Biochemist: The target is DNA-binding protein Ner: MSLNKRDMAREDIVAELKKRKISLRSLGRQNGLSPHTLKNALDKSYRNGEIIIAKALGMKPEDVWPSRYQSFHNAA

The starting antibody Fv, numbered sequentially along each chain, is: VH: QVQLVQSGAEVKKPGASVKVSCKASGYTGNDMDIHWVRQAPGQGLEWMGWINMANGATNYAQKVQGRVTMTADTSTSTAYMDLRSLRSDDTAVYYCAREDDFSPIDVWGQGTTVTVSS VL: DIVMTQTPLSLSVTPGQPASISCKSSQSLLEPQGTNALYWYLQKPGQPPQLLIYEASNRFSGVPDRFSGSGSGTDFTLKISRVEAEDVGIYYCMQQIHTPITFGQGTKVEIK

Here is the predicted structure of the unmutated complex.
């Protein structure tokens, strides 16, 4: 068993949004962004997009993409 | 591969209404937006609005607000654009085009010519 | 509304020669994450528009590599390195950063 958290797979994130009937386009529009901006968070670090998507999933961004927040843990 | 097929040409008098259909095929789902864009003879492209095929949400351009109703029938994957109180300057080719989370506005219907003349 | 201004409005090109089309927007199209909500379309005679370039610089699937897009913010360019007969038509830039979605006036490209 790995004790390291792993990032959610892109397809799992998309599937969870779809179960909730949420599109990345609609999240973007609701947050004053163009409809294709938020999908960039699936491919690369994009903190504001990560916050928006994680909130829609009911999760913290660091629980969706642990690998992107490792230096944050070292700040203590 | 997604295809959009539109209804046939219409000839109308001023004051009438027109309803154009746009049937999507080759798409497994309903999570897409259908945009409506028109083009008057010899003119550029003018965005009219979009409808989300899943939940029926719409966004209309201000120029046509109050005269347009966009609807969706999810059982047939068909979007409709109903333009009322027609004027001669509504004469145009009306296009539908699709967008989803991972596709830009990339697939367009063949266009529907609407002619408004007295 | 964001005004999209294309220059030139008409372009007559000898086959095999390059062509360049400018699109300027009245507001920045640059998103905080570094992408531009700017798109290029070609409308061939008698056809609906077809997507050439998305997000300023990415060629859409099936688009020949003689087409390239560049620019950021408010100034964008579409280049055709060697114009062919099948490239005839009207080219439009489009922004999608804010509604209403708006297009440039179009640039007609012809072969002379």
């Amino acid at each position: 068993m790995s004790l390291n958290k792993r990032d959610m797979a892109r397809e799992d994130i998309v599937a969870e949004l779809k179960k909730r009937k949420i599109s990345l386009r609609s999240l973007g529009r609701q947050n004053g962004l163009s409809p294709h901006t938020l999908k960039n968070a699936l491919d690369k670090s994009y903190r504001n997009g990560e916050i928006i998507i994680a909130k829609a999933l009911g999760m913290k961004p660091e629980d969706v993409w642990p690998s992107r927040y490792q230096s944050f843990h070292n700040a203590a | 591969q997604v295809q959009l097929v539109q209804s046939g040409a219409e000839v109308k008098k001023p004051g009438a209404s027109v309803k154009v259909s746009c049937k999507a095929s080759g798409y497994t789902g309903n999570d897409m937006d259908i945009h409506w864009v028109r083009q008057a003879p010899g003119q550029g492209l003018e965005w009219m609005g979009w409808i989300n095929m899943a939940n029926g949400a719409t966004n209309y351009a201000q120029k046509v607000q109050g005269r347009v109703t966009m609807t969706a029938d999810t059982s047939t994957s068909t979007a409709y654009m109903d333009l009322r109180s027609l004027r001669s300057d509504d004469t145009a080719v009306y296009y539908c085009a699709r967008e989803d989370d991972f596709s830009p506005i990339d697939v367009w219907g063949q266009g529907t010519t609407v002619t408004v003349s007295s | 509304d964001i005004v999209m201004t294309q220059t030139p409005l008409s372009l007559s090109v000898t086959p095999g020669q390059p062509a360049s089309i400018s699109c300027k927007s009245s507001q920045s199209l640059l998103e905080p994450q570094g992408t531009n909500a700017l798109y290029w379309y070609l409308q061939k005679p008698g056809q609906p528009p077809q997507l050439l370039i998305y997000e300023a610089s990415n060629r859409f699937s099936g688009v020949p590599d003689r087409f390239s897009g560049s620019g950021s913010g408010t100034d964008f360019t579409l280049k055709i390195s060697r114009v062919e007969a099948e490239d005839v038509g009207i080219y439009y830039c489009m922004q999608q950063i804010h509604t209403p979605i708006t297009f440039g006036q179009g640039t007609k490209v012809e072969i002379k």

Structural biologist: All the structures and binding effects we discuss are computed predictions, not measurements.

Biochemist: In the light chain, LC E31 lies against target T37 and hydrogen-bonds to it. Could LC E31->M boost binding?

Structural biologist: No, binding is expected to stay level, so the parent, our best design so far, stands. Methionine rests on target S34, which may offset the lost hydrogen bond and LC Q33's lost contact with target T37.

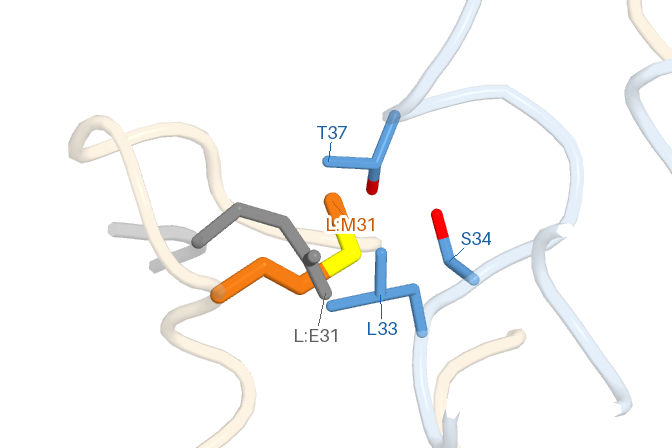
LC E31->M near target L33, S34 and T37, with the old side chain gray, the new one orange and target residues blue. Each close-up shows one of several predicted models, with close polar atoms joined by dashes; only those that persist from model to model count as bonds in the text.

Biochemist: In the heavy chain, HC D101 touches target S23 and L24, forms a salt bridge with R25, and hydrogen-bonds to the L24 and R25 backbone. Its own backbone bonds to target H36. Which way does HC D101->P shift affinity?

Structural biologist: Downward; predicted affinity drops sharply. No reliable binding arrangement emerges, probably because proline lacks both the carboxylate and the backbone NH, and constrains the loop.

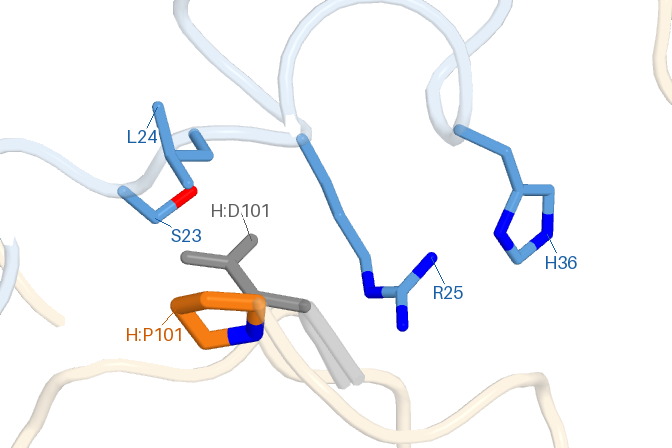
HC D101->P with target S23, L24, R25 and H36.

Biochemist: Back to LC E31 and its bond to target T37. Is the LC E31->T variant a poorer binder than the parent?

Structural biologist: Yes, it is predicted to be far poorer. Threonine only grazes target S34 and T37, and salt bridges from HC E99 to target R29 and LC E55 to target K39 disappear. Since methionine is tolerated, branching near the backbone may be the problem.

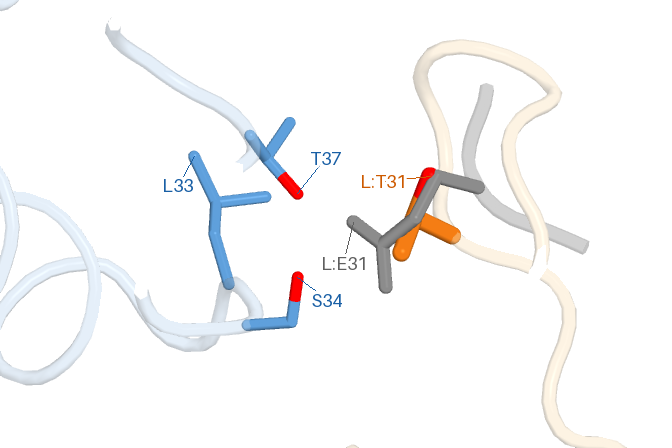
LC E31->T with target L33, S34 and T37.

Biochemist: HC D33 forms salt bridges with target R25 and R29. Could HC D33->S strengthen binding?

Structural biologist: No, it is predicted to weaken binding greatly. The modelled complex becomes uncertain, presumably because a neutral hydroxyl cannot replace an acid beside those arginines.

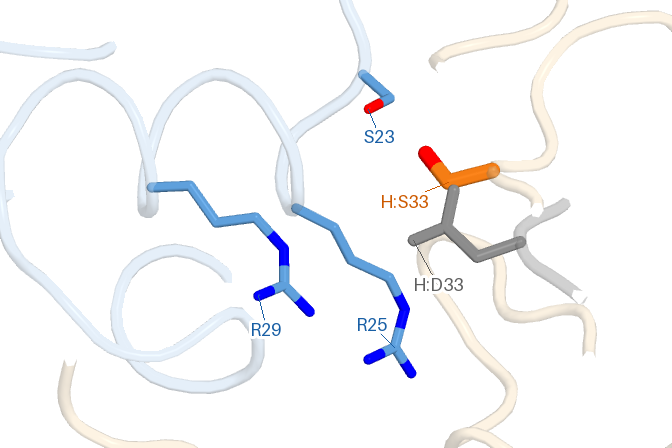
HC D33->S with target S23, R25 and R29.

Biochemist: LC Q33 sits against target T37, N40 and Y46. Where does LC Q33->N move affinity?

Structural biologist: In neither direction; computed affinity is about the same. The shorter amide leaves target N40 but keeps T37 and Y46 and bonds to the T37 backbone, while LC P32 meets target L33. That looks like an even trade.

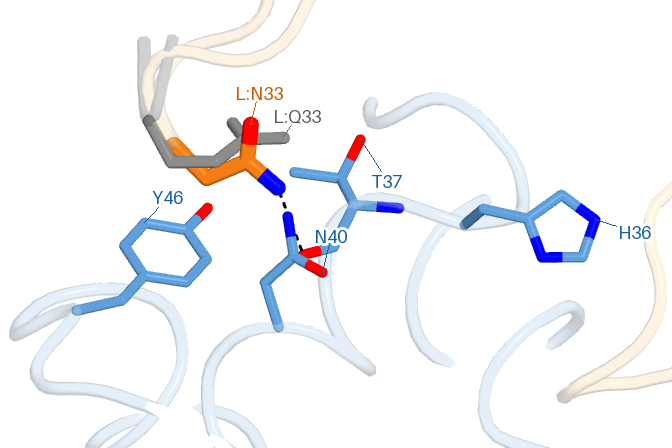
LC Q33->N with target H36, T37, N40 and Y46.

Biochemist: HC S103 only brushes target H36. Does HC S103->T make a poorer binder?

Structural biologist: No, an equivalent one is predicted. Threonine makes equally little contact, so its extra methyl seems to add nothing.

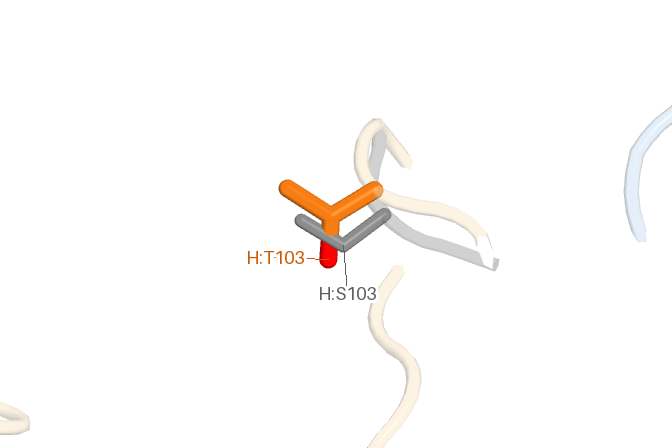
HC S103->T, with no target residue near enough to draw.

Biochemist: HC E99 contacts target R25, hydrogen-bonds to H36 and pairs with R29. Could HC E99->W improve binding?

Structural biologist: No, a large loss is expected. The antibody cannot be placed with confidence, suggesting that a bulky, uncharged ring does not suit this polar site.

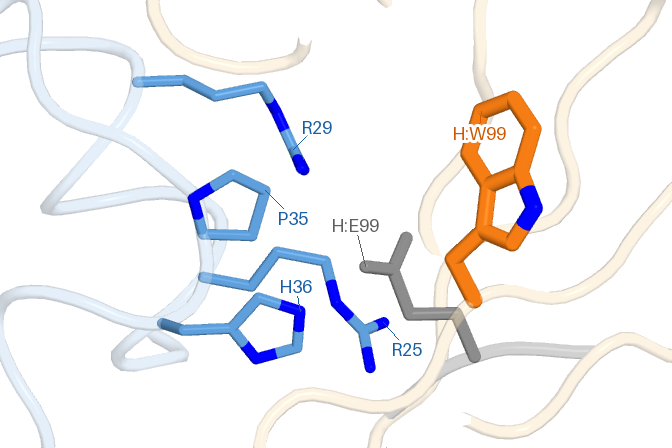
HC E99->W with target R25, R29, P35 and H36.

Biochemist: Take HC D33 again, the partner of target R25 and R29. How does HC D33->W shift affinity?

Structural biologist: Steeply downward in the prediction, with no dependable structure for the complex. Both small and large neutral replacements fare badly, which points to the missing charge.

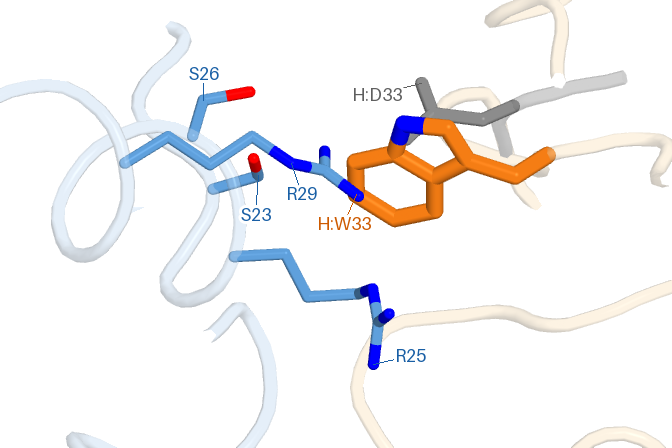
HC D33->W with target S23, R25, S26 and R29.

Biochemist: HC N55 has no lasting contact with the target. Is the HC N55->W variant a poorer binder?

Structural biologist: No, it is predicted to bind better and becomes the parent. Tryptophan lies against target K21 and I22, and HC D31 gains contact with target K18. The ring probably covers surface that asparagine cannot reach.

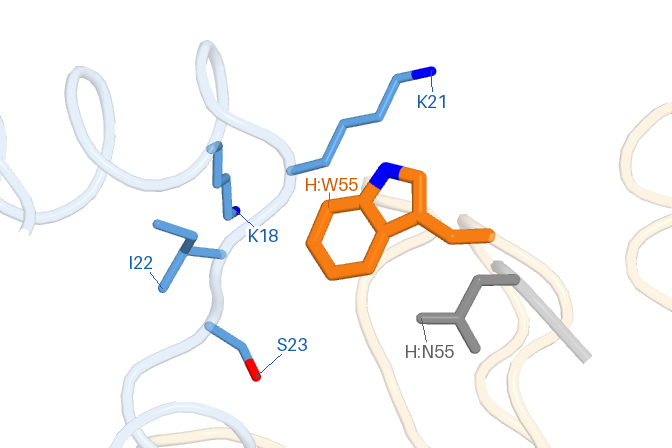
HC N55->W with target K18, K21, I22 and S23.

Biochemist: LC Q96 rests on target P35. Could LC Q96->E boost this parent's binding?

Structural biologist: Yes, it is expected to, and the change is carried forward. Glutamate also rests on target P35, so the contacts don't explain the gain. Attraction to nearby target R29 is one possibility.

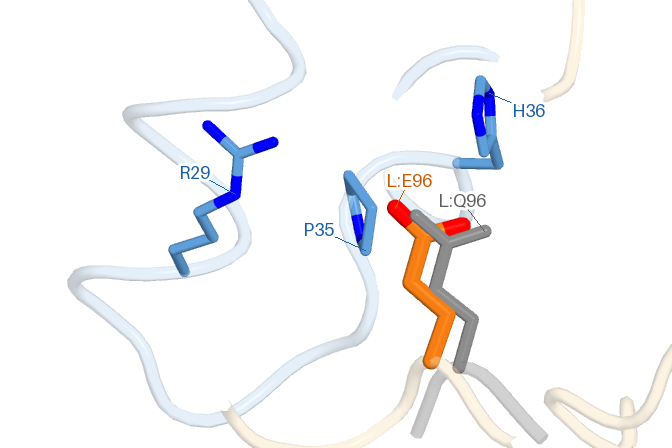
LC Q96->E with target R29, P35 and H36.

Biochemist: HC W50 leans on target R29. Which way does HC W50->Q take affinity?

Structural biologist: Neither way; predicted affinity holds, and the parent stays. Glutamine hardly reaches target R29, which also loses its salt bridge to HC E99. Neither interaction appears essential in this parent.

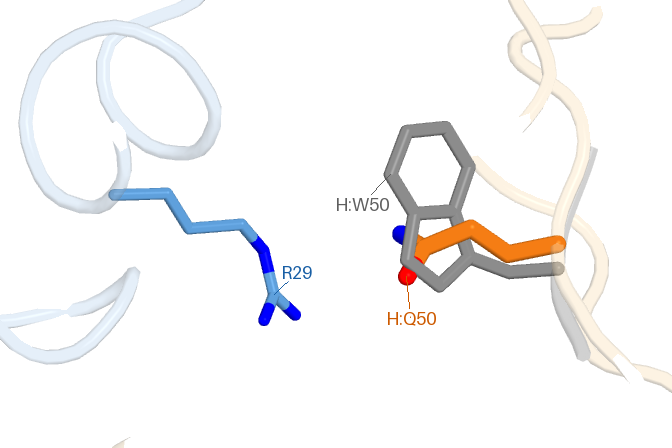
HC W50->Q with target R29.

Biochemist: LC E31 now touches and hydrogen-bonds to both target S34 and T37. Does LC E31->D give a poorer binder?

Structural biologist: No, a better one is predicted, and it becomes the parent. Aspartate lies against target L33 and S34, bonding to the S34 backbone and to T37. The shorter acid may draw the light chain closer: LC T35 now bonds to target T37, LC E96 pairs with target R29, and LC I97 meets target S34. That apparently outweighs losing HC W55's contact with target S23 and LC E55's salt bridge to target K39.

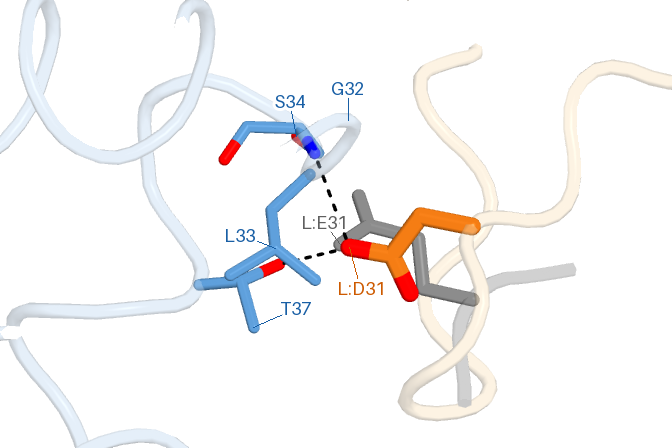
LC E31->D with target G32, L33, S34 and T37.

Biochemist: HC F102 nestles among target V14, K39 and L42. Could HC F102->Q enhance binding?

Structural biologist: No, predicted binding falls severely. Glutamine offers only a hydrogen bond from its backbone to target K39. A polar amide seems a poor substitute for a ring on this largely hydrophobic patch.

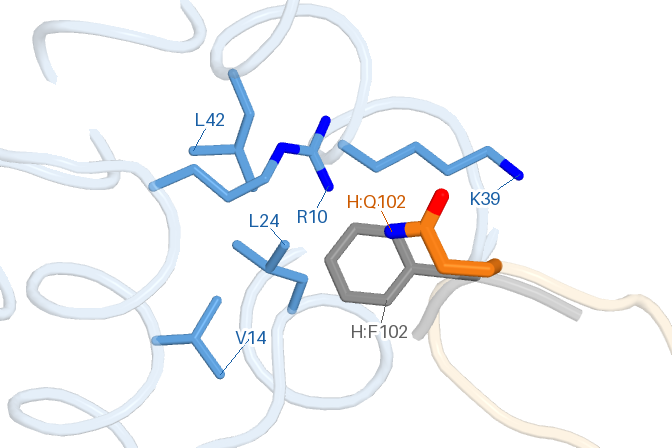
HC F102->Q with target R10, V14, L24, K39 and L42.

Biochemist: LC Q33 now contacts target T37 and Y46. In which direction does LC Q33->D move affinity?

Structural biologist: Neither; modelled affinity stays level. Aspartate touches target L33 and hydrogen-bonds to Y46 and N48, while HC D33 loses its packing against target R25. The new bonds may only repay that loss and the cost of shedding water.

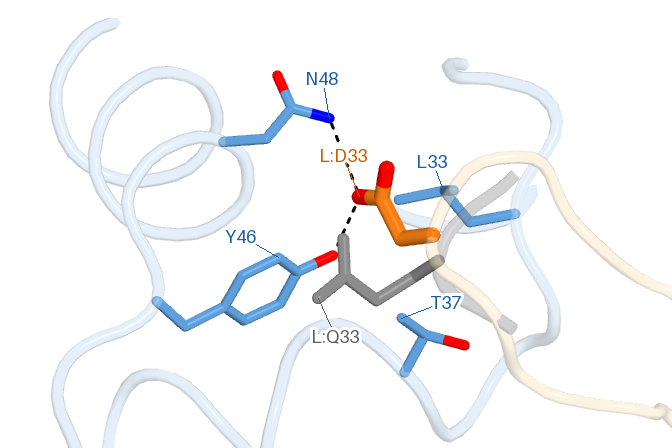
LC Q33->D with target L33, T37, Y46 and N48.

Biochemist: HC N52 just skims target R25. Is the HC N52->H variant weaker than the parent?

Structural biologist: No, it is predicted to be equivalent. Histidine remains peripheral. HC W55 regains target S23 while HC D33 packs less against target R25, and these effects may cancel.

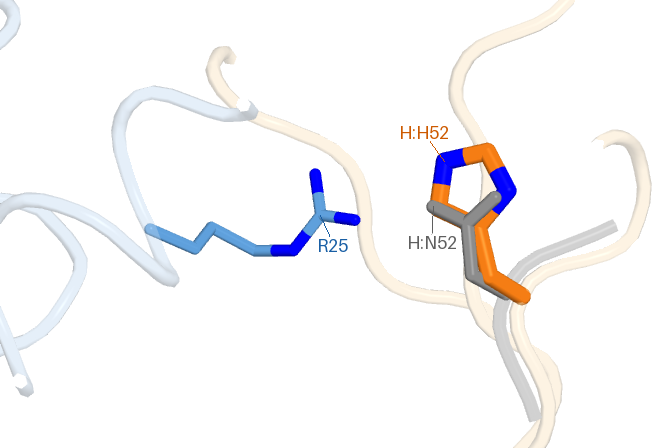
HC N52->H with target R25.

Biochemist: The parent still has LC Q33 against target T37 and Y46. Could LC Q33->N help in this newer background?

Structural biologist: No, predicted binding is again level. Asparagine keeps the same partners, though HC W55 slips off target K18. The position seems tolerant of similar polar side chains.

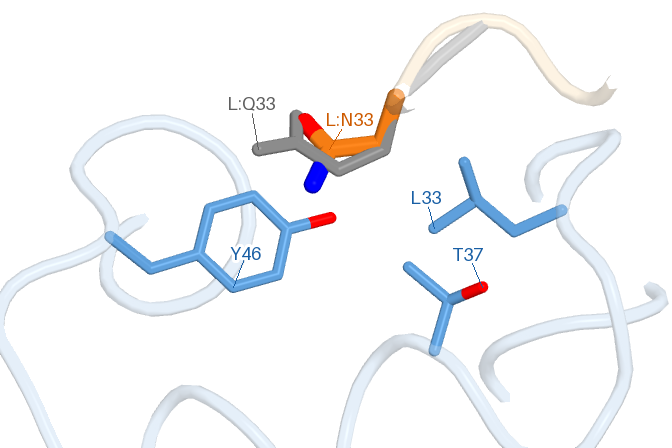
LC Q33->N with target L33, T37 and Y46.

Biochemist: HC M32 makes only glancing contact with target R25. How does HC M32->F shift affinity?

Structural biologist: This step is expected to leave it unchanged. The ring also scarcely reaches target R25, and LC D31 and LC I97 lose their packing against target S34 at no evident cost.

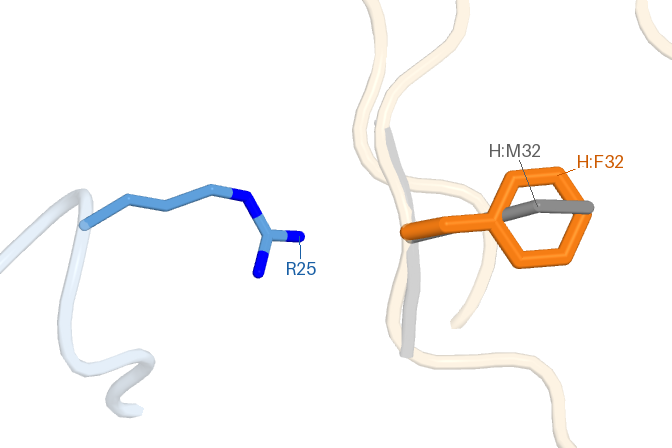
HC M32->F with target R25.

Biochemist: Return to HC F102, against target V14, K39 and L42. Does HC F102->T make a poorer binder?

Structural biologist: Yes, a poorer one is predicted. Threonine merely brushes target K39, and packing is lost between HC D33 and target R25, and between HC W50 and target R29. Like glutamine, it probably lacks the nonpolar bulk to cover the patch.

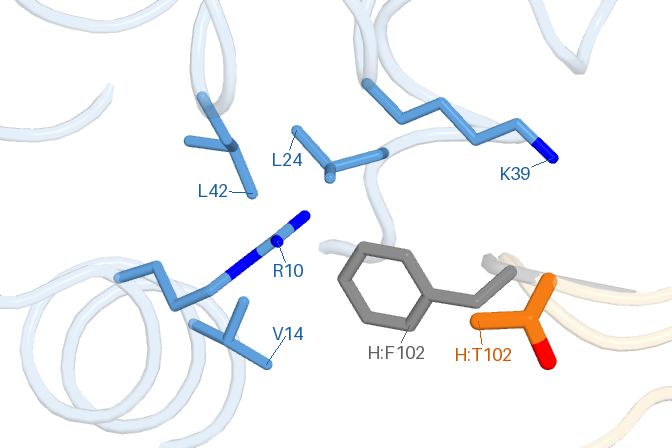
HC F102->T with target R10, V14, L24, K39 and L42.

Biochemist: Which design comes out best overall?

Structural biologist: The one carrying HC N55->W, LC Q96->E and LC E31->D, which has a confidently modelled interface and is predicted to bind far better than the start. Its sequence is: VH: QVQLVQSGAEVKKPGASVKVSCKASGYTGNDMDIHWVRQAPGQGLEWMGWINMAWGATNYAQKVQGRVTMTADTSTSTAYMDLRSLRSDDTAVYYCAREDDFSPIDVWGQGTTVTVSS VL: DIVMTQTPLSLSVTPGQPASISCKSSQSLLDPQGTNALYWYLQKPGQPPQLLIYEASNRFSGVPDRFSGSGSGTDFTLKISRVEAEDVGIYYCMQEIHTPITFGQGTKVEIK

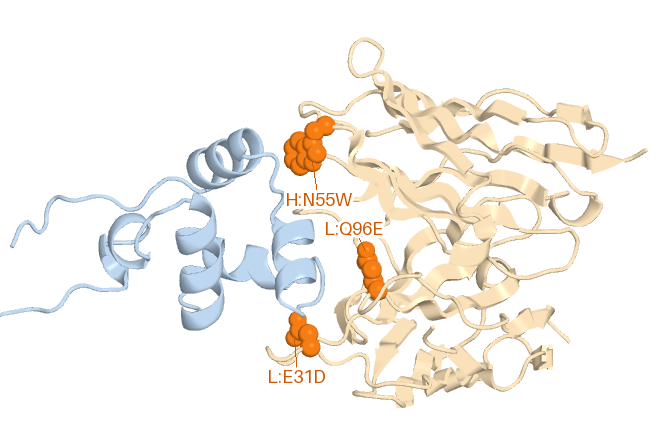
The whole final complex, with the target pale blue, the binder pale orange and side chains that differ from the start as orange spheres.

Biochemist: So what does this target want from a binder?

Structural biologist: The predictions favor acids at HC 33, HC 99 and HC 101, around target R25, R29 and H36, and a large hydrophobic ring at HC 102 against target V14, K39 and L42. Beyond that core, they favor tryptophan at HC 55 for target K18, K21 and I22, glutamate at LC 96 near target R29, and the short acid aspartate at LC 31 for the target stretch from L33 to T37.

They argue against removing the core acids, putting polar side chains at HC 102, or using threonine at LC 31. The changes tried at HC 32, HC 50, HC 52, HC 103 and LC 33 make little predicted difference, even when they add hydrogen bonds.